Tuning an antibody against an L7ae-like protein

The target was a 50S ribosomal protein L7ae-like protein from Bacillota, or possibly one domain of it: MIGDAERSKLQVGYKQAVRALNENKASKVFVAEDCDDHIKDGVSKIAMQSNTPVFFISTMKELGNMCKIEVGASCAVVLK

The starting binder was an antibody Fv: VH: EVQLVQSGAEVKKPGASVKVSCKASGYTFTSSLIHWVRQAPGQGLEWIGGIYASSGKPFYRRKFQGRVTMTADTSTSTVYMELSSLRSEDTAVYYCARLDILIIALAYWGQGTLVTVSS VL: DVQVTQSPSSLSASVGDRVTITCRSSESKLLKPYSKFLSWYLHKPGKAPQLLIYEVSNRLSGVPDRFSGSGSGTDFTLTISSLQPEDFATYYCQQIYPYLITFGQGTKVEIK

Folding the sequences together gives this model.
Amino acid sequence: MIGDAERSKLQVGYKQAVRALNENKASKVFVAEDCDDHIKDGVSKIAMQSNTPVFFISTMKELGNMCKIEVGASCAVVLK
Amino acid sequence: EVQLVQSGAEVKKPGASVKVSCKASGYTFTSSLIHWVRQAPGQGLEWIGGIYASSGKPFYRRKFQGRVTMTADTSTSTVYMELSSLRSEDTAVYYCARLDILIIALAYWGQGTLVTVSS
Amino acid sequence: DVQVTQSPSSLSASVGDRVTITCRSSESKLLKPYSKFLSWYLHKPGKAPQLLIYEVSNRLSGVPDRFSGSGSGTDFTLTISSLQPEDFATYYCQQIYPYLITFGQGTKVEIK
């Protein structure tokens, strides 16, 4: 399936994204545009400091669907 | 299997508008990001813009800002691209394509819609 | 503005030849983290474009192993190790940034 390798390295959540970024283990980060501003700004700042690409998804619902969970997600990360 | 099926060919006069549809099947429509790309005769591929299917939020290449409108209808799993104030240089094959967020690439393409703009 | 320049614009080759196509992107320090989202597509007249390679070097499932991608920074290469009859087509590189997609101008591979 397209993206199986990337999906196997996908972690969901703000804490998981921040940890991966701080440990320089993040390949790319997804952030929902409709999540809380402090989450959005916090993850973006950390990603910038580690030169990690950030892609915005329009809603937490859409990001949750991408992650194949039944709830919305504010952030997700694909590990190196 | 993922399919994107586009509406049929159109012939338009300069100054008119055209609305091309792109119907999705074989995946969850609400978790897709659809892009539009065109190719004029003898030219390369040119990106027009994209739309988040669930929110209906579009984003456009600056060149097309003001002339293009993209919309989504979740009840029919269809996205639309409308291009207004048509000129002869808008003659092209128009494609919709689904971005795969995990690989960051246009993995699935519609069959293309020829739009001909002539006097 | 981000620009992606492909070379050559066309080439003539025979079945069995090794073909190399290059792609160079303009880059700013702000966009440097996104340089690796470089893809290659094959396009034949009357057909939709077909994804071959994503993220510089990852071959899409079902794409023959004669296709390989490489590169880093601003310089990227698609190599076809032994050209086959079905490989005569136009090839495009593509760079993806948040809310922006840029295609190279294309490389037409023709029968010699």

Binder residues carry H: for the heavy chain or L: for the light chain, and target residues have no prefix. Numbering runs sequentially along each chain. All structures and binding outcomes here were predicted by computer, not measured.

The site spanned strands, helices and loops. In the middle, the binder's CDR-H3 lay against Lys28, Phe30, Phe55 and Met66. To one side, CDR-H1 and CDR-H2 met a polar patch around Ser58, Glu62 and Asn65. The light chain covered Pro53 through Phe55 and reached Ile2, Glu6, Ser27 and Glu33. Each step made a few swaps in the best design so far, called the reference.

In step 1, H:S31Y and H:S55H produced looser predicted binding than the starting design. H:Tyr31 kept the serine's contact with Asn65 and also reached Glu62, while H:Tyr52 lost its packing there. H:His55 rested against Ser58 without the serine's hydrogen bond, though H:Ser54 picked one up. The larger side chains may have unsettled this polar patch, and neither was kept.

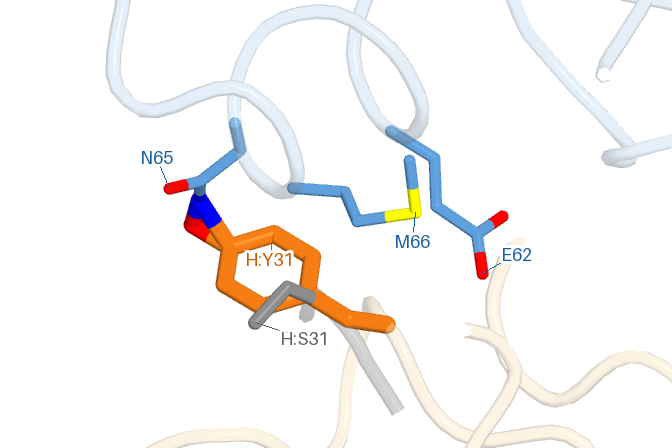
H:S31Y beside Glu62, Asn65 and Met66, with the old side chain gray, the new one orange and target residues blue. Each close-up shows one of several predicted models, with close polar atoms joined by dashes; some don't hold up in repeat predictions, and the text doesn't count them.

When step 2 made H:Y52F, L:S35R and L:I96T, the binder was predicted to bind worse. Without the tyrosine hydroxyl, H:Phe52 could not bond to the Phe56 backbone, and its packing faded to grazing contacts. L:Tyr99 left Glu33 and took over that backbone bond. Neither new light-chain residue held a steady target contact, but the loss could not be assigned to one swap.

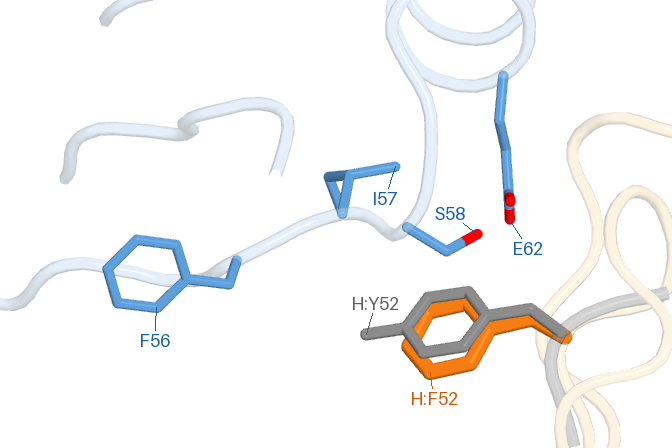
H:Y52F with Phe56, Ile57, Ser58 and Glu62.

Step 3 set H:S32K, L:P33L and L:L60F against the reference: the variant was predicted to bind far more weakly. H:Lys32 still only brushed Glu62, L:Leu33 sat on Asn51 and Pro53 as the proline had, and L:Phe60 stayed on Ile2. H:Ser31 slipped off Asn65, but the contacts did little to explain so large a drop.

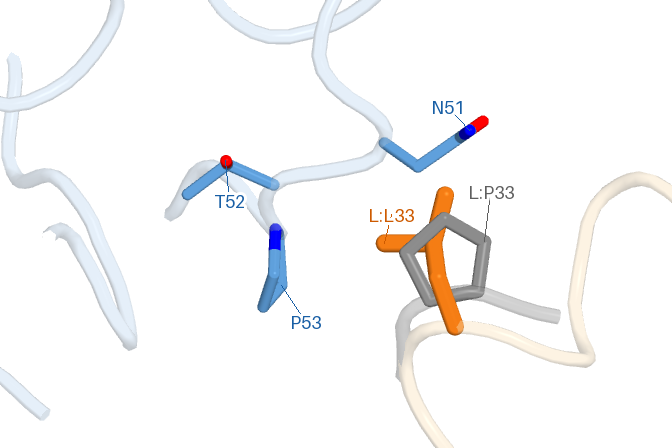
L:P33L with Asn51, Thr52 and Pro53.

Step 4, combining H:Y52R, H:S54R and L:Y99F, was a predicted downgrade. H:Arg54 turned a hydrogen bond with Glu62 into a salt bridge. However, H:Arg52 lost the tyrosine's packing and backbone bond, L:Phe99 could not bond to Glu33, and the links from H:Ser55 to Ser58 and H:Lys57 to Glu33 disappeared. The new charge pair apparently did not cover those losses.

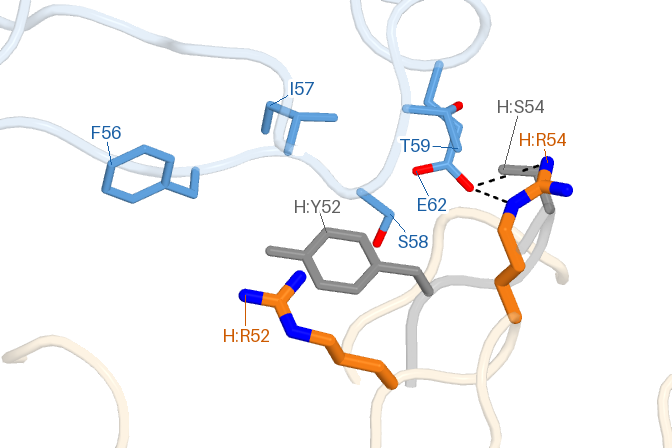
H:Y52R and H:S54R with Phe56 through Thr59 and Glu62.

With L:Y54F, L:E55R and L:I96L in step 5, modelled engagement was severely impaired, and the binder could not be placed reliably. In the reference, L:Tyr54 hydrogen-bonded to Glu6, L:Glu55 formed a salt bridge with Lys28, and L:Ile96 grazed Phe55. Removing the hydroxyl and putting a positive charge opposite a lysine were both plausible causes.

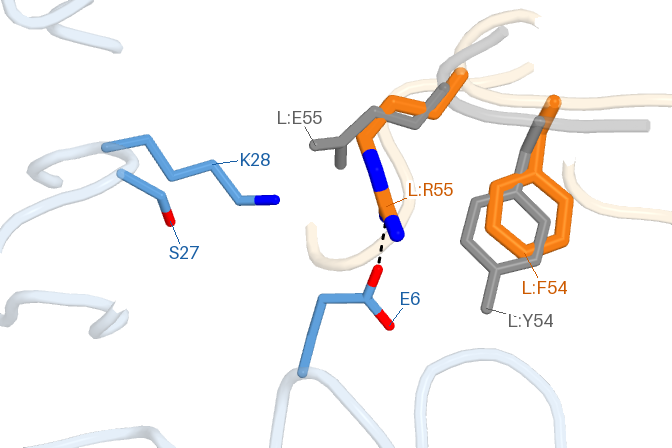
L:E55R and L:Y54F with Glu6, Ser27 and Lys28.

In step 6, H:S54K, L:Y34V and L:K36L produced far looser predicted binding. Again no trustworthy arrangement emerged, leaving only the old contacts as clues. H:Ser54 had bonded to Glu62 and L:Lys36 to Ser27, while L:Tyr34 had lain along Pro53 through Phe55 and bonded to the Val54 backbone. Valine probably covered too little of that stretch, and a leucine side chain cannot donate hydrogen bonds.

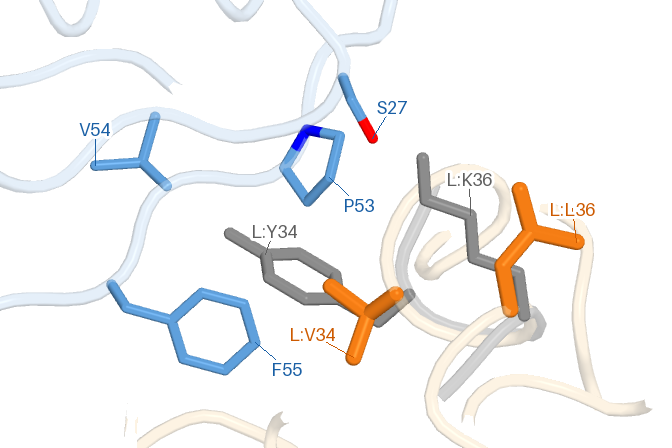
L:Y34V and L:K36L, laid onto the reference pose, with Ser27, Pro53, Val54 and Phe55.

When step 7 made H:S31E and L:Y99R, the binder was expected to bind about equally well. L:Arg99 replaced a hydrogen bond to Glu33 with a salt bridge, while H:Glu31 gave up the contact with Asn65 and H:Tyr52 came off Glu62. Gain and loss may have cancelled. The starting design remained the reference.

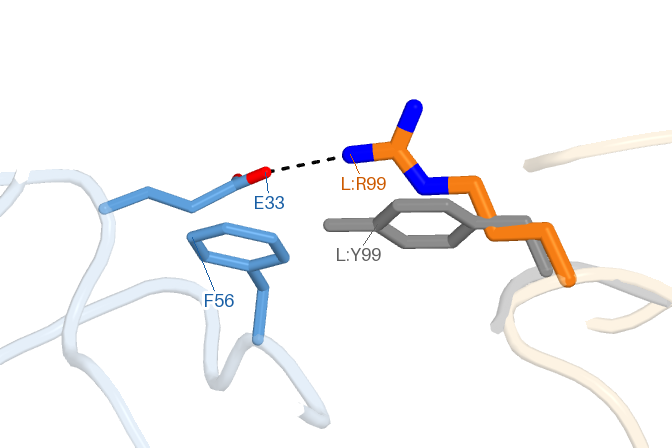
L:Y99R with Glu33 and Phe56.

Step 8 set H:Y52F and L:K32G against the reference: the variant was predicted to bind tighter, and it became the new reference. H:Phe52 kept its packing on Ser58, and L:Tyr99 again moved from Glu33 to the Phe56 backbone, this time also leaning on Phe55. L:Pro33 gained Thr52, although H:Lys57 lost its salt bridge.

Because H:Y52F had also been part of the weaker step 2 variant, the accompanying swaps evidently mattered. Neither L:Lys32 nor L:Gly32 held a steady target contact, but glycine's flexible backbone may have helped CDR-L1 settle.

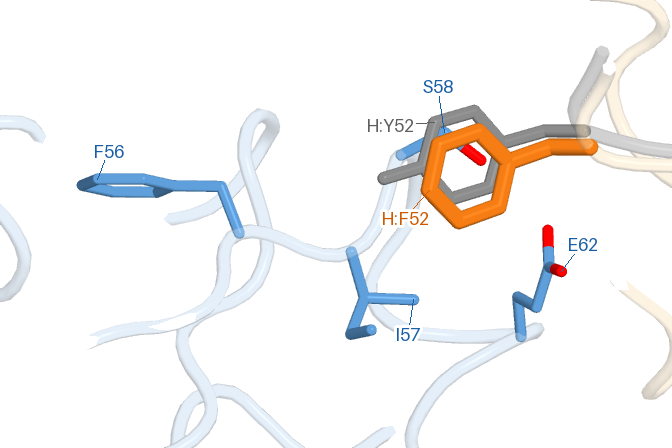
H:Y52F beside Phe56, Ile57, Ser58 and Glu62.

Step 9, pairing H:S54G with H:L106F, was a predicted upgrade, and both swaps were carried forward. H:Gly54 bonded to Glu62 through its backbone in place of the serine's bond, and the H:Ser55 backbone joined in. Backbone NH groups in a turn can cradle a carboxylate, which glycine may have made easier. An unfavorable approach between L:Glu55 and Glu6 also vanished. H:Phe106 had no steady target contact, though it could have contributed indirectly.

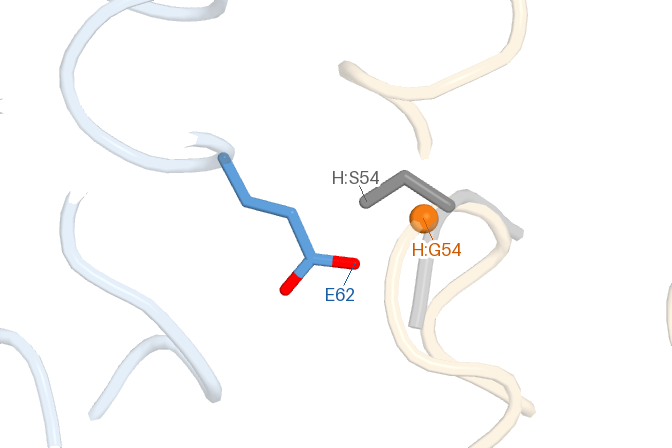
H:S54G with Glu62.

With H:I101F and L:P33N in step 10, modelled engagement was roughly preserved. H:Phe101 sat on Phe30 and Met66 as the isoleucine had, suggesting that this hydrophobic patch had room for a ring. L:Asn33 gained a bond to the Asn51 backbone but lost Thr52, and L:Tyr99 lost its bond to Phe56. Neither swap was kept.

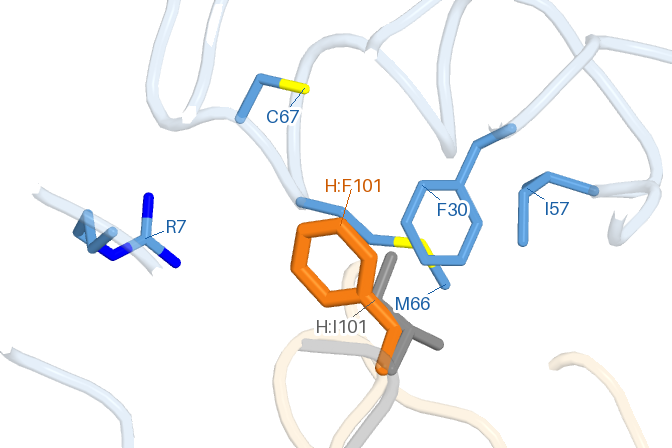
H:I101F with Arg7, Phe30, Ile57, Met66 and Cys67.

In step 11, H:T28N and L:L30E produced about equivalent predicted binding, so the reference stood. Both positions were peripheral: H:Asn28 skimmed Asn65 just as the threonine had, and L:Glu30, like the leucine, found no steady partner. The bond from L:Tyr99 to Phe56 again dropped out at no evident cost.

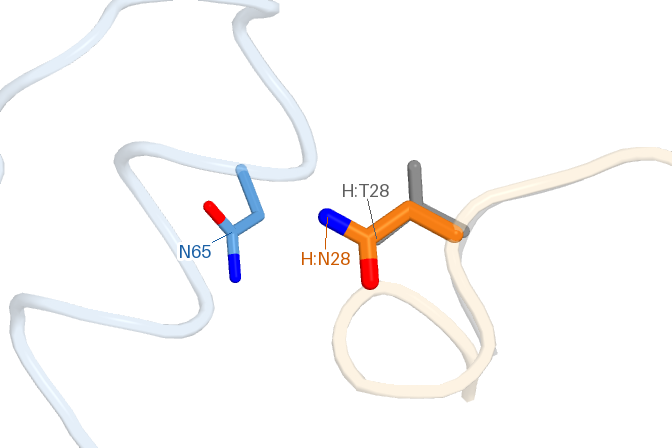
H:T28N with Asn65.

When step 12 made H:S31N, H:F52Y and H:G54R, the binder was predicted to bind far worse. H:Tyr52 reclaimed the Phe56 backbone from L:Tyr99, but H:Asn31 lost Met66 and H:Thr30 lost its bond to Asn65. H:Arg54 gave up the glycine's backbone bond to Glu62 and sat close to the positive Lys61. Repulsion may have contributed here, though arginine had also appeared in a weaker variant in step 4, where it paired with Glu62.

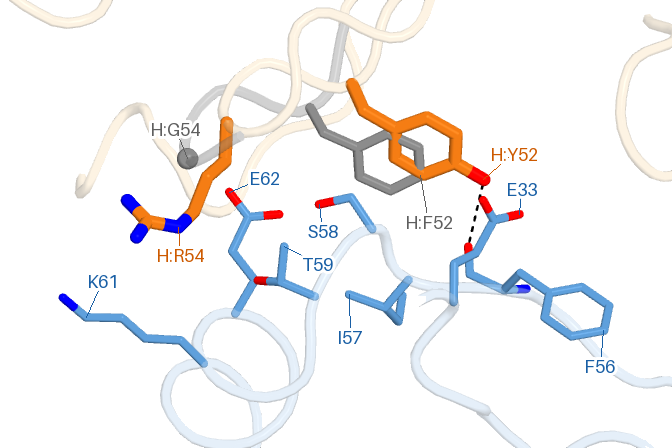
H:F52Y and H:G54R with Glu33, Phe56 through Thr59, Lys61 and Glu62.

Step 13 set H:A53Y and H:I104F against the reference: the variant's computed binding was far weaker. H:Tyr53 remained at the fringe of Glu62, and H:Phe104 kept the isoleucine's partners, Phe30 and Phe55. Elsewhere H:Leu33 gained Met66 and H:Thr30 lost Asn65. These modest changes left the drop unexplained, although the added rings might have strained their loops.

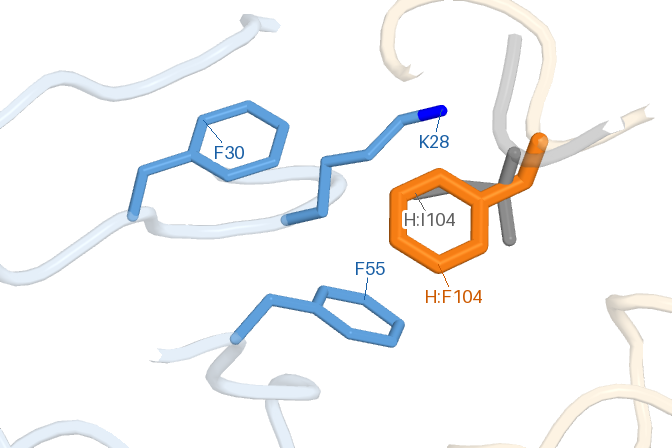
H:I104F with Lys28, Phe30 and Phe55.

Step 14, pairing H:F52W with H:I101F, was about neutral for predicted binding and was not kept. H:Trp52 covered Ile57, Ser58 and Glu62, as the reference's phenylalanine by then did. H:Phe101 held Phe30 and Met66 and added Ile57, while L:Tyr99 lost its Phe56 bond. Both positions seemed to accept a larger aromatic side chain without clear benefit.

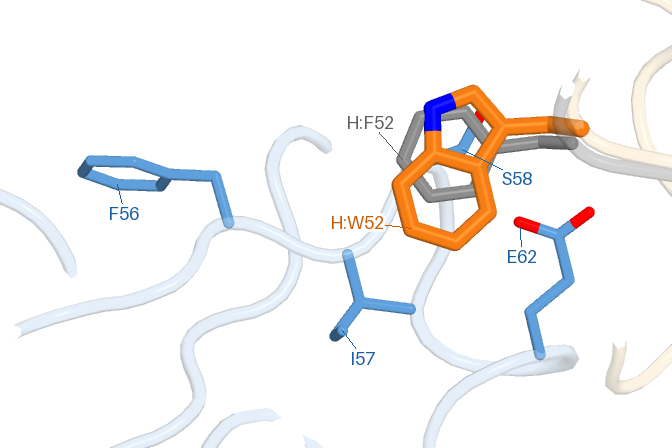
H:F52W with Phe56, Ile57, Ser58 and Glu62.

With H:A53L, H:Y108Q and L:K36R in step 15, modelled engagement was impaired. L:Arg36 reproduced the lysine's bonds to Ser27, and H:Leu53 only grazed Glu62. The clearer losses were at H:Gln108, which kept little of the tyrosine's contact with Ile2, and H:Ser31, which left Met66. Poorer cover of these hydrophobic residues was a possible cause, as was bulk in place of H:Ala53.

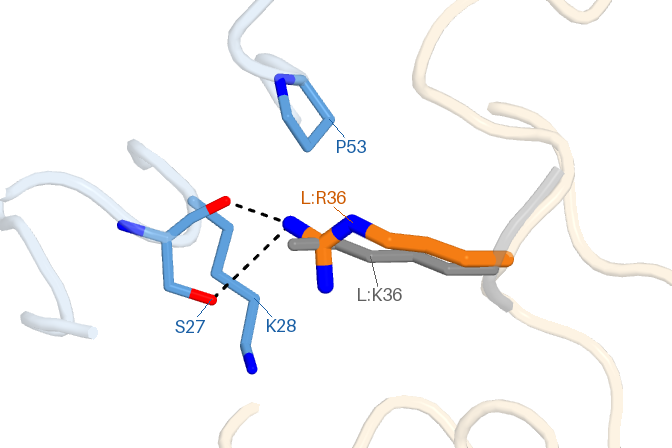
L:K36R with Ser27, Lys28 and Pro53.

In step 16, H:I101M, H:L102W and H:Y108N produced far looser predicted binding. H:Trp102 kept the leucine's contacts and spread onto Gly3, Glu6, Phe30 and Met66, while H:Met101 shifted from Met66 toward Phe55 and Ile57. Meanwhile H:Asn108 and H:Ala107 came away from Ile2, and L:Lys36 lost a bond to Ser27. The tryptophan's wider reach may have come at its neighbors' expense, or the loss of H:Tyr108 may have mattered more.

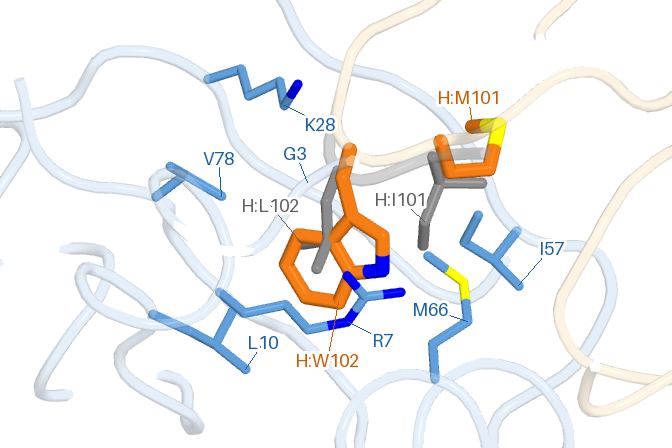
H:L102W and H:I101M with Gly3, Arg7, Leu10, Lys28, Ile57, Met66 and Val78.

When step 17 made H:T28N, L:Y99F and L:I101V, the binder was predicted to bind better, and all three were kept. L:Phe99 traded the tyrosine's backbone hydrogen bond for packing against Phe56, and H:Lys57 gained contact with Ser58. H:Asn28 still skimmed Asn65, and L:Val101 had no steady target contact. The new ring packing was a plausible source of the gain, but it was never tested alone, and L:Phe99 had found no partner in the different setting of step 4.

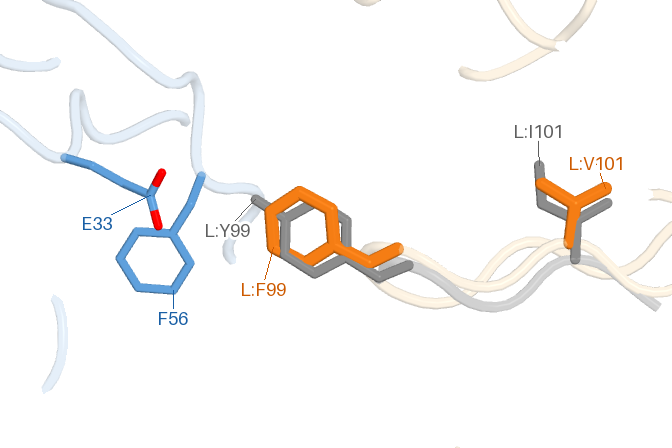
L:Y99F and L:I101V with Glu33 and Phe56.

That variant was the best overall, with a confidently modelled interface and far better predicted binding than the start. It carried H:T28N, H:Y52F, H:S54G, H:L106F, L:K32G, L:Y99F and L:I101V.

Its sequence was: VH: EVQLVQSGAEVKKPGASVKVSCKASGYNFTSSLIHWVRQAPGQGLEWIGGIFAGSGKPFYRRKFQGRVTMTADTSTSTVYMELSSLRSEDTAVYYCARLDILIIAFAYWGQGTLVTVSS VL: DVQVTQSPSSLSASVGDRVTITCRSSESKLLGPYSKFLSWYLHKPGKAPQLLIYEVSNRLSGVPDRFSGSGSGTDFTLTISSLQPEDFATYYCQQIYPFLVTFGQGTKVEIK

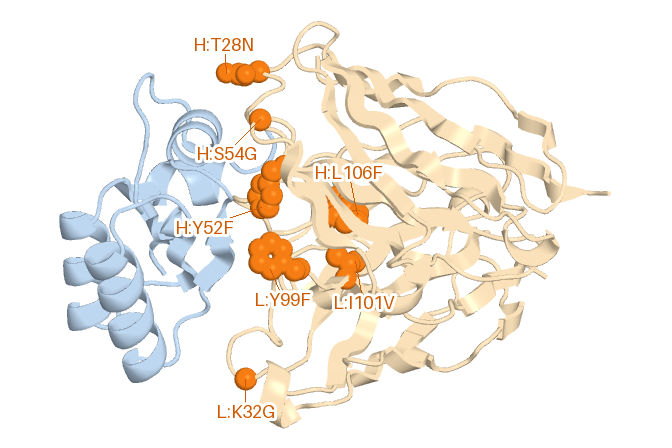
The final complex, with the target pale blue, the binder pale orange and the side chains changed from the start as orange spheres.

For this target, the predictions favored a hydrophobic center with well-matched polar contacts around it. H:Ile101, H:Leu102 and H:Ile104 covered Leu10, Phe30, Phe55 and Met66, with phenylalanine tolerated in place of H:Ile101. The rings of L:Tyr34 and L:Phe37 lay over Pro53 and Phe55, and H:Tyr108 covered Ile2. Around them, the best designs kept hydrogen bonds from L:Lys36 to Ser27 and L:Tyr54 to Glu6, and the acidic L:Glu55 opposite Lys28.

Along Phe56 to Glu62, the predictions favored aromatic packing from H:Phe52 and L:Phe99, with the small H:Gly54 offering its backbone to the glutamate. Every gain also included a swap with no steady target contact, so residues that shape the loops deserved attention too.

The predictions disfavored variants with long positive side chains in place of H:Gly54, extra bulk at H:Ala53, H:Leu102 or H:Ile104, no ring at L:Tyr34 or H:Tyr108, or a reversed charge at L:Glu55. Each of those swaps came with others, so they remained suspects rather than proven causes.